Researcher: The binder covers a surface of the target where exposed strands meet a long loop, mixing hydrophobic and acidic side chains. The target is a cupin type-2 domain-containing protein from Rhodococcus, and the binder is a 93-residue minibinder.

Target: MHGLDFETGRVEFDPLVDTGEFAPHHKGWIEHVTIECGELEIALEGHSYYLGEGDALYFESDVTHAFRNPGRVMTVAYIVMSGGRQLL

Starting design: SFFRDVRRIVRRVLRAYGISRRNVRVRIKKRGNRFLLRVRSGDRVVDIYAVLVDGRLKLVGARPVDPAAADIDSDFDIFGDFDNFGPFPDDEQ

A model of the two together, with the target as the first chain:
């Protein structure tokens, strides 16, 4: 792999945190979310996806999106982001 | 996007403090449109204050935190300081 913008992040959401809606990204970025523990609701243009431990979802961030921890424990998620170019 | 905004803000702040941007952990706290991003990198902790405006996170300020104090799950009102930050230093060359 070369010349690619891969970023892996570890993010923790306190119980009941709701990020609110974030504006679409015009560059067609792809985000891959994997849940290590806890729960995460991912809302994409009004459609909710509920992820638990071991679940994953990827999406283009060219739509309005929001994240919420609906549970009573901290959620740990790993995020991989790539933008502008596709991998082989 | 949320994660891209978080990443951008965190990397800018850690660069300004000379803190490693590898293997960081970001804990998200929120009240209304006010975000506190507690960032841990090794034995360093930084609280980053940001606000959601028009669907994007905007950096307000940051401060280092004693790691021992950061491990205490306190309900102390840490959001009360949002209006007290001066300009954030820029570490660009």
């Amino acid at each position: 792999m070369h010349g690619l913008d891969f970023e892996t992040g570890r993010v923790e959401f306190d119980p009941l945190v709701d990020t609110g809606e974030f504006a679409p990204h015009h560059k067609g970025w792809i985000e891959h979310v994997t849940i290590e523990c806890g729960e995460l609701e991912i809302a994409l243009e009004g459609h909710s996806y509920y992820l638990g431990e071991g679940d994953a979802l990827y999406f283009e961030s060219d739509v309005t999106h929001a994240f919420r921890n609906p549970g009573r424990v901290m959620t740990v998620a790993y995020i991989v982001m790539s933008g502008g170019r596709q991998l082989l | 996007s949320f994660f891209r905004d978080v990443r951008r803000i965190v990397r800018r702040v850690l660069r300004a403090y000379g803190i490693s941007r590898r293997n960081v952990r970001v804990r998200i706290k929120k009240r209304g449109n006010r975000f506190l991003l507690r960032v841990r990198s090794g034995d360093r902790v930084v609280d980053i204050y940001a606000v959601l405006v028009d669907g994007r996170l905007k950096l307000v300020g940051a401060r280092p935190v004693d790691p021992a104090a950061a491990d205490i799950d306190s309900d102390f009102d840490i959001f009360g300081d949002f209006d007290n930050f001066g300009p954030f230093p820029d570490d660009e060359q």

How do they fit together?

Modeller: All the structures and binding effects here come from computation, with nothing measured. The binder's first helix lays F2 and F3 on a hydrophobic patch that includes target F13 and F67. Its first strand pairs with the target's backbone at R10, E12 and D14, while binder F35, L52 and L57 gather around target F22. Each mutant is built on and compared with the incumbent, the best design so far.

Researcher: What happens with V26I in the binder's first strand and F35Q in its second?

Modeller: The mutant scores below the starting design. V26 makes backbone hydrogen bonds with target R10 and E12, and F35 rests on target T19 and F22. Polar glutamine may replace that ring poorly, but the mutant's placement is too uncertain to tell.

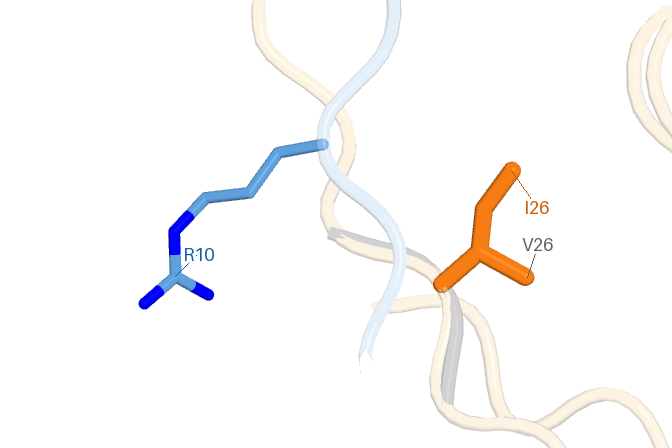
V26I beside target R10, with the old side chain gray, the new one orange and target residues blue. Dashes in these pictures mark polar contacts in a single prediction; a bond that most other predictions lack is treated as absent in the text.

Researcher: And R25W in the first strand, with G55A in a loop?

Modeller: That pair is expected to reduce affinity sharply. R25 lies against target R10 despite their like charges, and G55 bonds backbone to backbone with target A23. Tryptophan removes the repulsion but adds bulk. No reliable complex emerges, leaving the cause open.

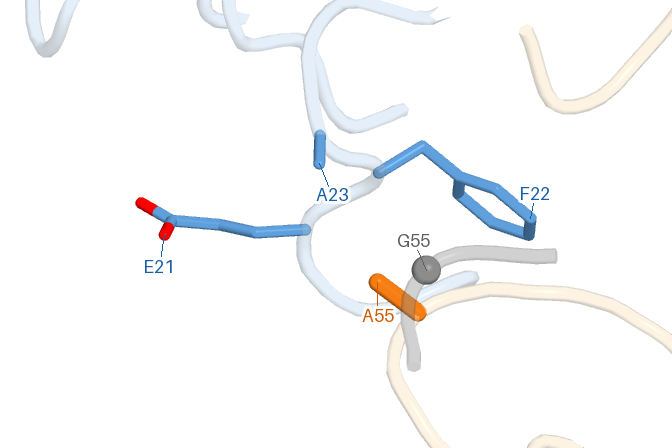
G55A near target E21, F22 and A23.

Researcher: What about L52F and L57D, in the third and fourth strands?

Modeller: The mutant is far less likely to bind, by the model. Both leucines touch target F22. A larger ring and a carboxylate could each disturb that hydrophobic cluster, though there is no trustworthy structure to check.

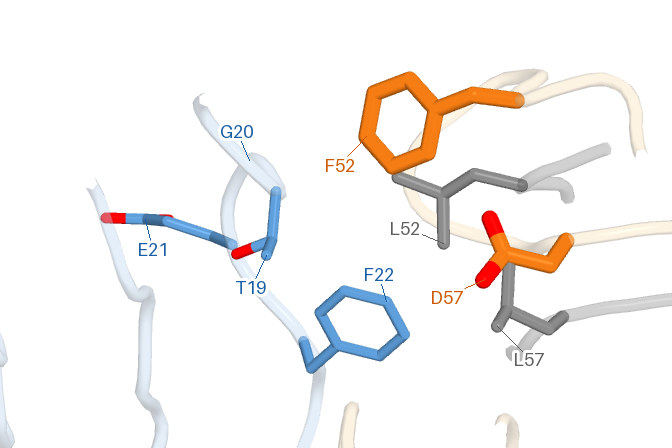
L52F and L57D beside target T19, G20, E21 and F22.

Researcher: Suppose the neighbours R25H and V26G change together.

Modeller: They score far below the incumbent. The original residues meet target R10, with V26 also bonding to target E12, and the new contacts cannot be assigned. Glycine's flexibility may loosen the strand pairing, though histidine could contribute too.

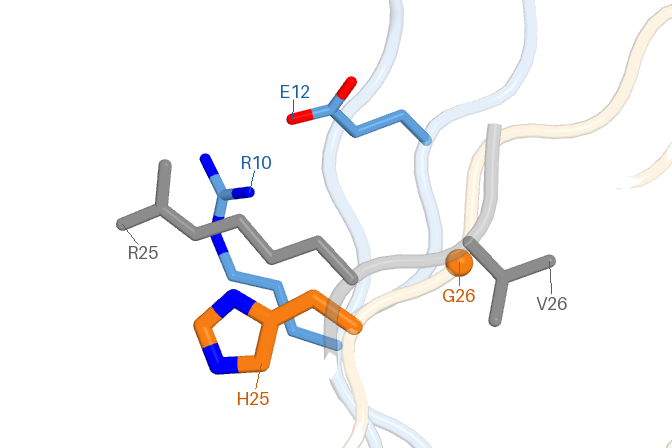
V26G and R25H with target R10 and E12.

Researcher: How does F35G fare with R56H, in the fourth strand?

Modeller: The model makes this mutant less likely to bind. Glycine gives up F35's packing on target T19 and F22. H56 settles against target A23, where R56 only grazed target F22, and binder K29 gains packing on target D14. Those additions apparently fail to make up for the ring.

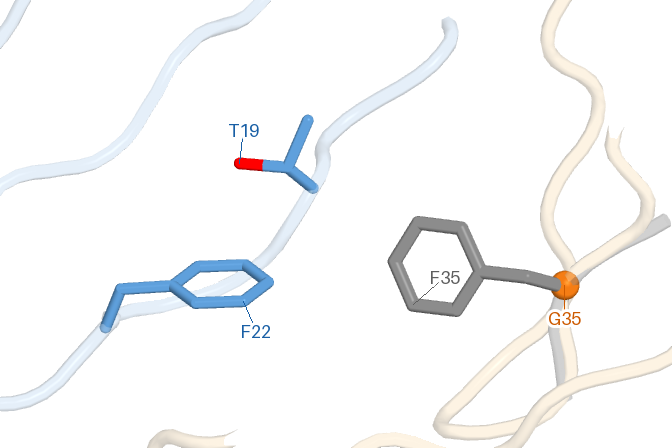
F35G beside target T19 and F22.

Researcher: What of I28Y, in the first strand, with L57H?

Modeller: A large loss of affinity is expected. I28 sits on target V11 and F13 while its backbone bonds to target E12 and D14, and L57 touches target F22. Tyrosine may crowd the paired strands and histidine may be too polar, but the model cannot place this mutant convincingly.

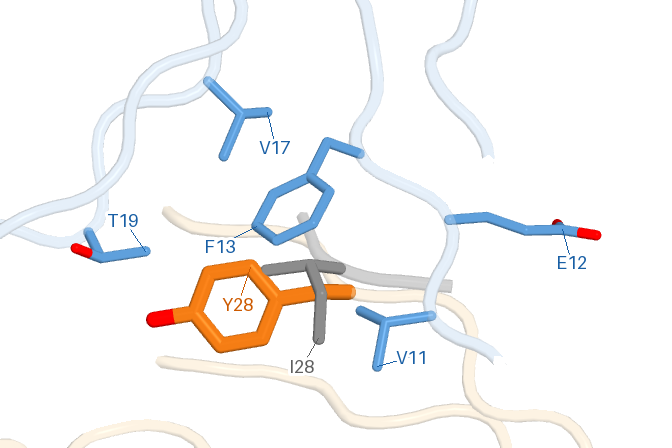
I28Y among target V11, E12, F13, V17 and T19.

Researcher: And two glutamates, L52E and G55E?

Modeller: This mutant scores far below the incumbent. The original residues meet target F22 and A23, in a loop that also carries target D18 and E21. Charge repulsion is plausible, although no dependable arrangement is predicted to support it.

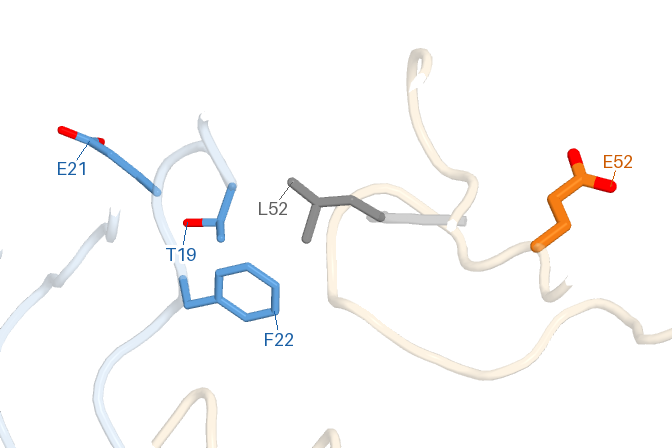
L52E near target T19, E21 and F22, with the mutant overlaid on the incumbent's pose.

Researcher: What does R4H in the first helix do, together with R56S?

Modeller: It scores about level with the incumbent, which stays. H4 still leans on target H25 but loses arginine's hydrogen bond to it and the packing on target W29. S56, like R56, only brushes target F22, and binder F3 adds contact with target E31. Neither arginine seems essential.

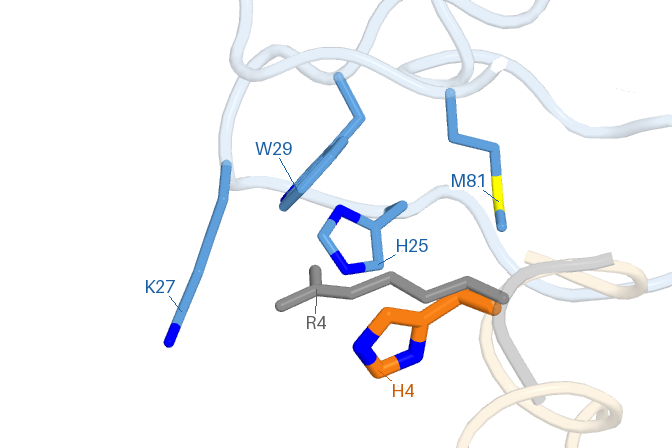
R4H with target H25, K27, W29 and M81.

Researcher: How about S1R at the amino terminus, plus F35Y?

Modeller: By the model, binding becomes much less likely. S1 hydrogen-bonds to target E31 and nestles against target H65, where arginine may not fit. Tyrosine adds a hydroxyl to the ring lying on target T19 and F22. Without a credible complex, either could be responsible.

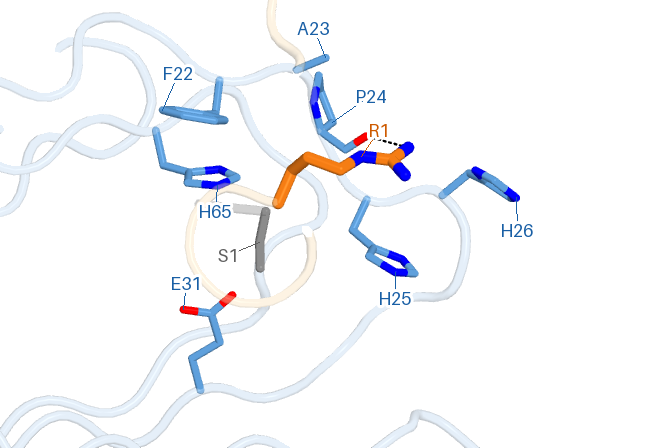
S1R near target F22, A23, H25, E31 and H65.

Researcher: And R7P in the first helix, with L57M?

Modeller: These mutations are expected to reduce affinity. R7 forms a salt bridge with target E7 and lies along target M81. Proline removes that charge and tends to disrupt helices, while methionine is a milder change beside target F22. The new binding geometry is unresolved.

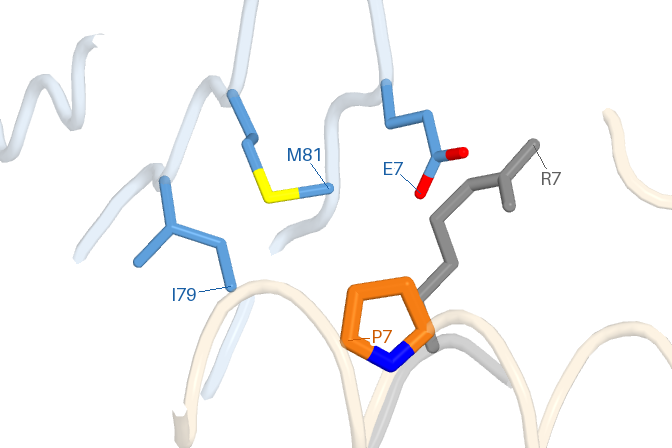
R7P beside target E7, I79 and M81.

Researcher: What if the first strand takes I28V and K30A?

Modeller: That mutant scores above the starting design and becomes the incumbent. V28 keeps the backbone bonds to target E12 and D14 but loses the packing on target V11 and F13. A30 only skims target V17 and D18, where lysine bonded to the D18 backbone and touched target T19. Binder K29 gains packing on target D14. Smaller side chains may let the strand settle, but the contacts offer little explanation.

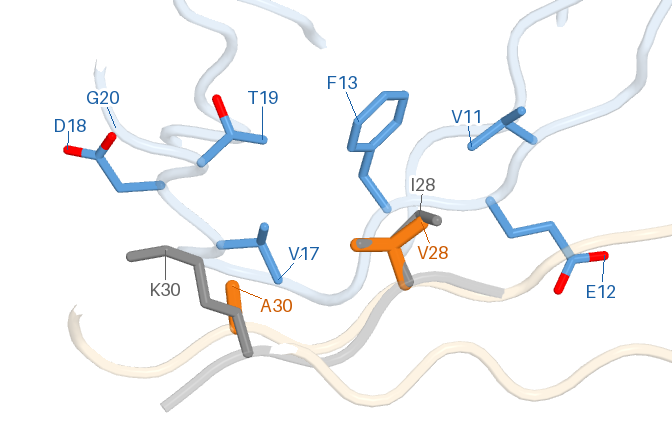
I28V and K30A with target V11, E12, F13, V17, D18 and T19.

Researcher: From there, what do R25E and V28I do?

Modeller: They are expected to reduce affinity greatly. Although glutamate could attract target R10, E25 makes no lasting contact. The binder shifts: I28 now bonds to the backbone of target R10 and E12 instead of E12 and D14, and binder F2 trades target F13 and T19 for V11 and I79. The strand pairing appears to slip out of register.

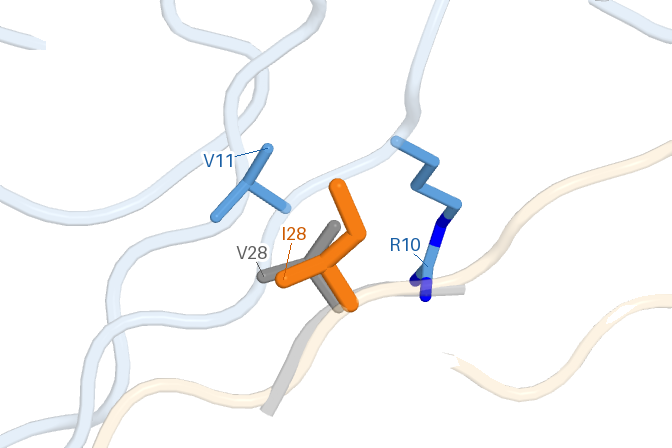
V28I near target R10 and V11, with the incumbent overlaid on the mutant's pose.

Researcher: And two aromatics, V28Y and G55F?

Modeller: The mutant is much less likely to bind, by the model, and has no clear placement. The original residues bond to the target's backbone at E12, D14 and A23. Tyrosine at binder position 28 again accompanies a steep drop, suggesting crowding, though it never appears alone.

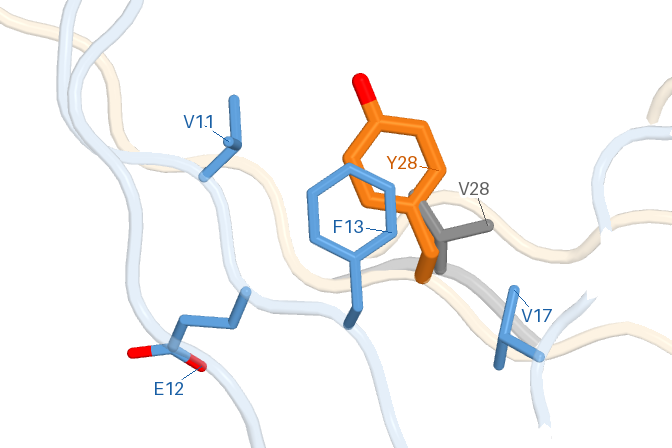
V28Y among target V11, E12, F13 and V17.

Researcher: What comes of F2Q in the first helix, with K29R in the first strand?

Modeller: It scores far below the incumbent. R29 preserves lysine's salt bridge with target D14, although binder R27 loses packing there. Q2 still reaches target T19, F22 and F67 but loses target F13. Putting a polar amide in this hydrophobic pocket is the likelier cause.

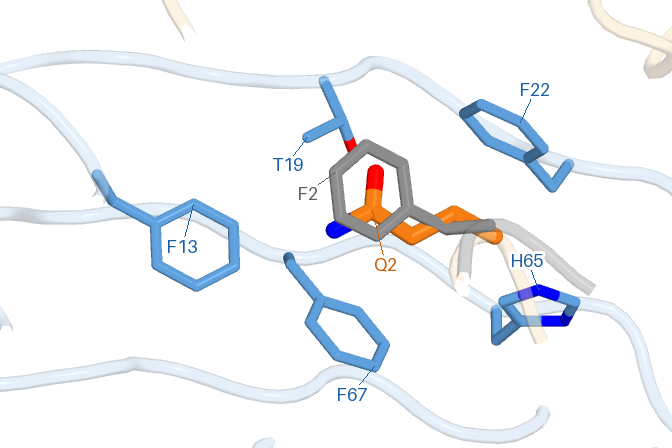
F2Q among target F13, T19, F22, H65 and F67.

Researcher: How do S1N and L52D compare?

Modeller: Together they lower the modelled likelihood of binding. N1 keeps the hydrogen bond to target E31, adds a backbone bond to target A23 and touches target H25 and H65. D52 retains target F22 but loses G20. A carboxylate near this acidic loop may outweigh the added contacts.

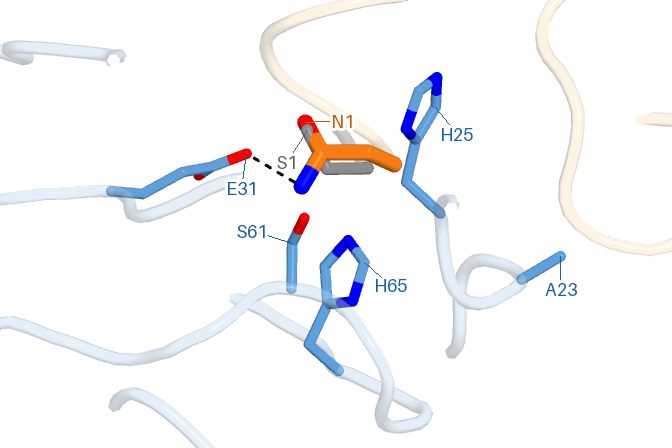
S1N with target A23, H25, E31, S61 and H65.

Researcher: What about G55K and F76M, both in loops?

Modeller: The pair is expected to enhance affinity, and this mutant takes over as incumbent. K55 keeps the backbone bond to target A23, lies along target E21, F22 and A23, and forms a salt bridge with E21. Binder S1 also gains a backbone bond to target A23. Position 76 has no persistent target contact either way, so lysine is the more plausible contributor. Evidently position 55 need not be glycine.

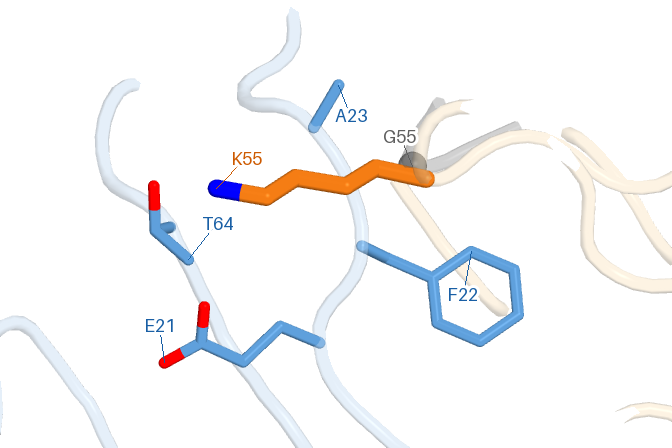
G55K beside target E21, F22, A23 and T64.

Researcher: On that background, what of R4Y and R56N?

Modeller: They score far below the incumbent, with no convincing complex. R4 hydrogen-bonds to target H25, while R56 scarcely reaches target A23. Since histidine and serine are tolerated at these positions, the particular replacements, perhaps the bulky tyrosine, seem more suspect than losing the arginines.

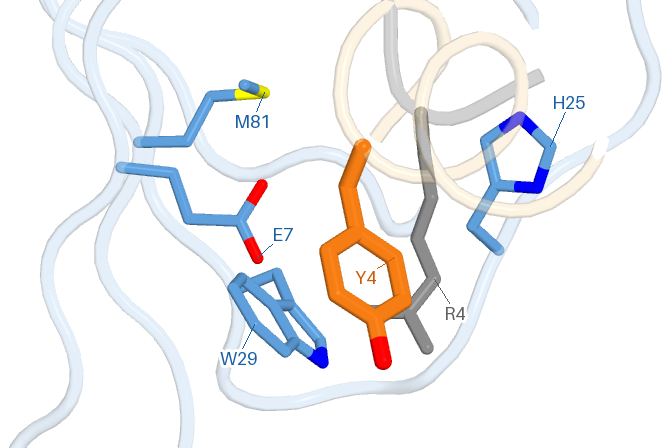
R4Y near target E7, H25, W29 and M81.

Researcher: And S1H with A30M?

Modeller: Affinity is expected to fall steeply. H1 presses against target H25, E31, S61 and H65 but loses serine's hydrogen bond to E31. M30 reaches onto target V17, D18 and T19, while binder K29 loses packing on target D14. The extra bulk may add contacts at the expense of fit.

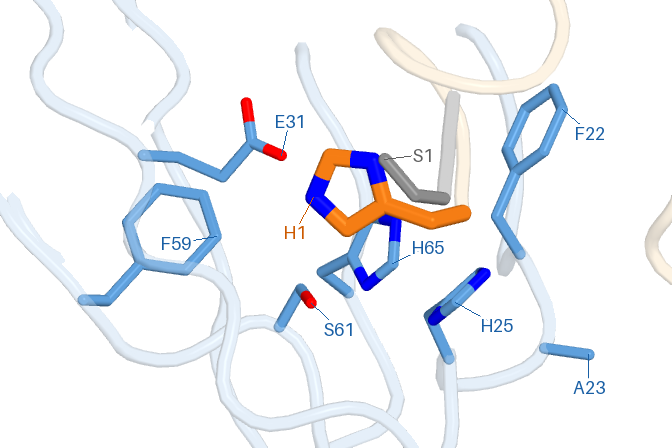
S1H among target A23, H25, E31, S61 and H65.

Researcher: What happens with L36G, in the second strand, and L52K?

Modeller: This mutant is more likely to bind, by the model, and replaces the incumbent. Leucine 52 touched target G20 and F22, whereas K52 keeps F22 and hydrogen-bonds to the backbone of target T19 and E21. Lysine seems suited here, offering a hydrocarbon stem to the ring and an amine to the carbonyls. Position 36 has no stable target contact before or after, though an indirect effect remains possible.

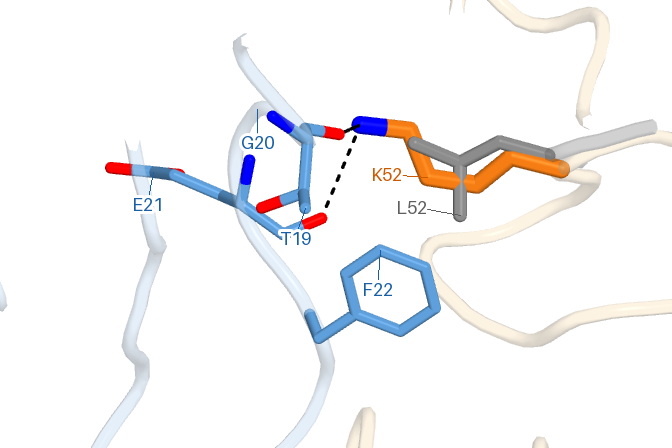
L52K beside target T19, G20, E21 and F22.

Researcher: Which design is best overall?

Modeller: That last mutant, carrying I28V, K30A, L36G, L52K, G55K and F76M. It scores far above the start, and its interface is predicted with confidence.

Final design: SFFRDVRRIVRRVLRAYGISRRNVRVRVKARGNRFGLRVRSGDRVVDIYAVKVDKRLKLVGARPVDPAAADIDSDMDIFGDFDNFGPFPDDEQ

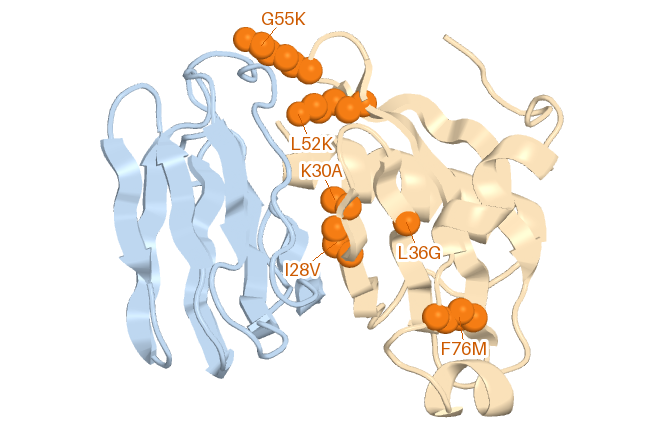
The whole final complex, with the target pale blue, the binder pale orange and side chains that differ from the start as orange spheres.

Researcher: So what does this target want from a binder?

Modeller: The predictions favor phenylalanines at binder positions 2 and 3 on the patch around target F13 and F67, with F35 and L57 against target F22. They favor a strand paired in register with target R10, E12 and D14, with compact side chains at binder positions 26, 28 and 30, and a small serine at position 1 bonding to target E31.

Positive side chains suit the acidic surroundings: binder R7 meets target E7, R27 and K29 meet target D14, K55 meets target E21, and K52 reaches the loop's backbone. The predictions argue against acids at binder positions 52, 55 and 57, bulky residues at 1 and 28, replacing the rings at 2 and 35, and proline or glycine in the contacting helix or strand. Because the mutations come in pairs, each single-position preference remains an inference.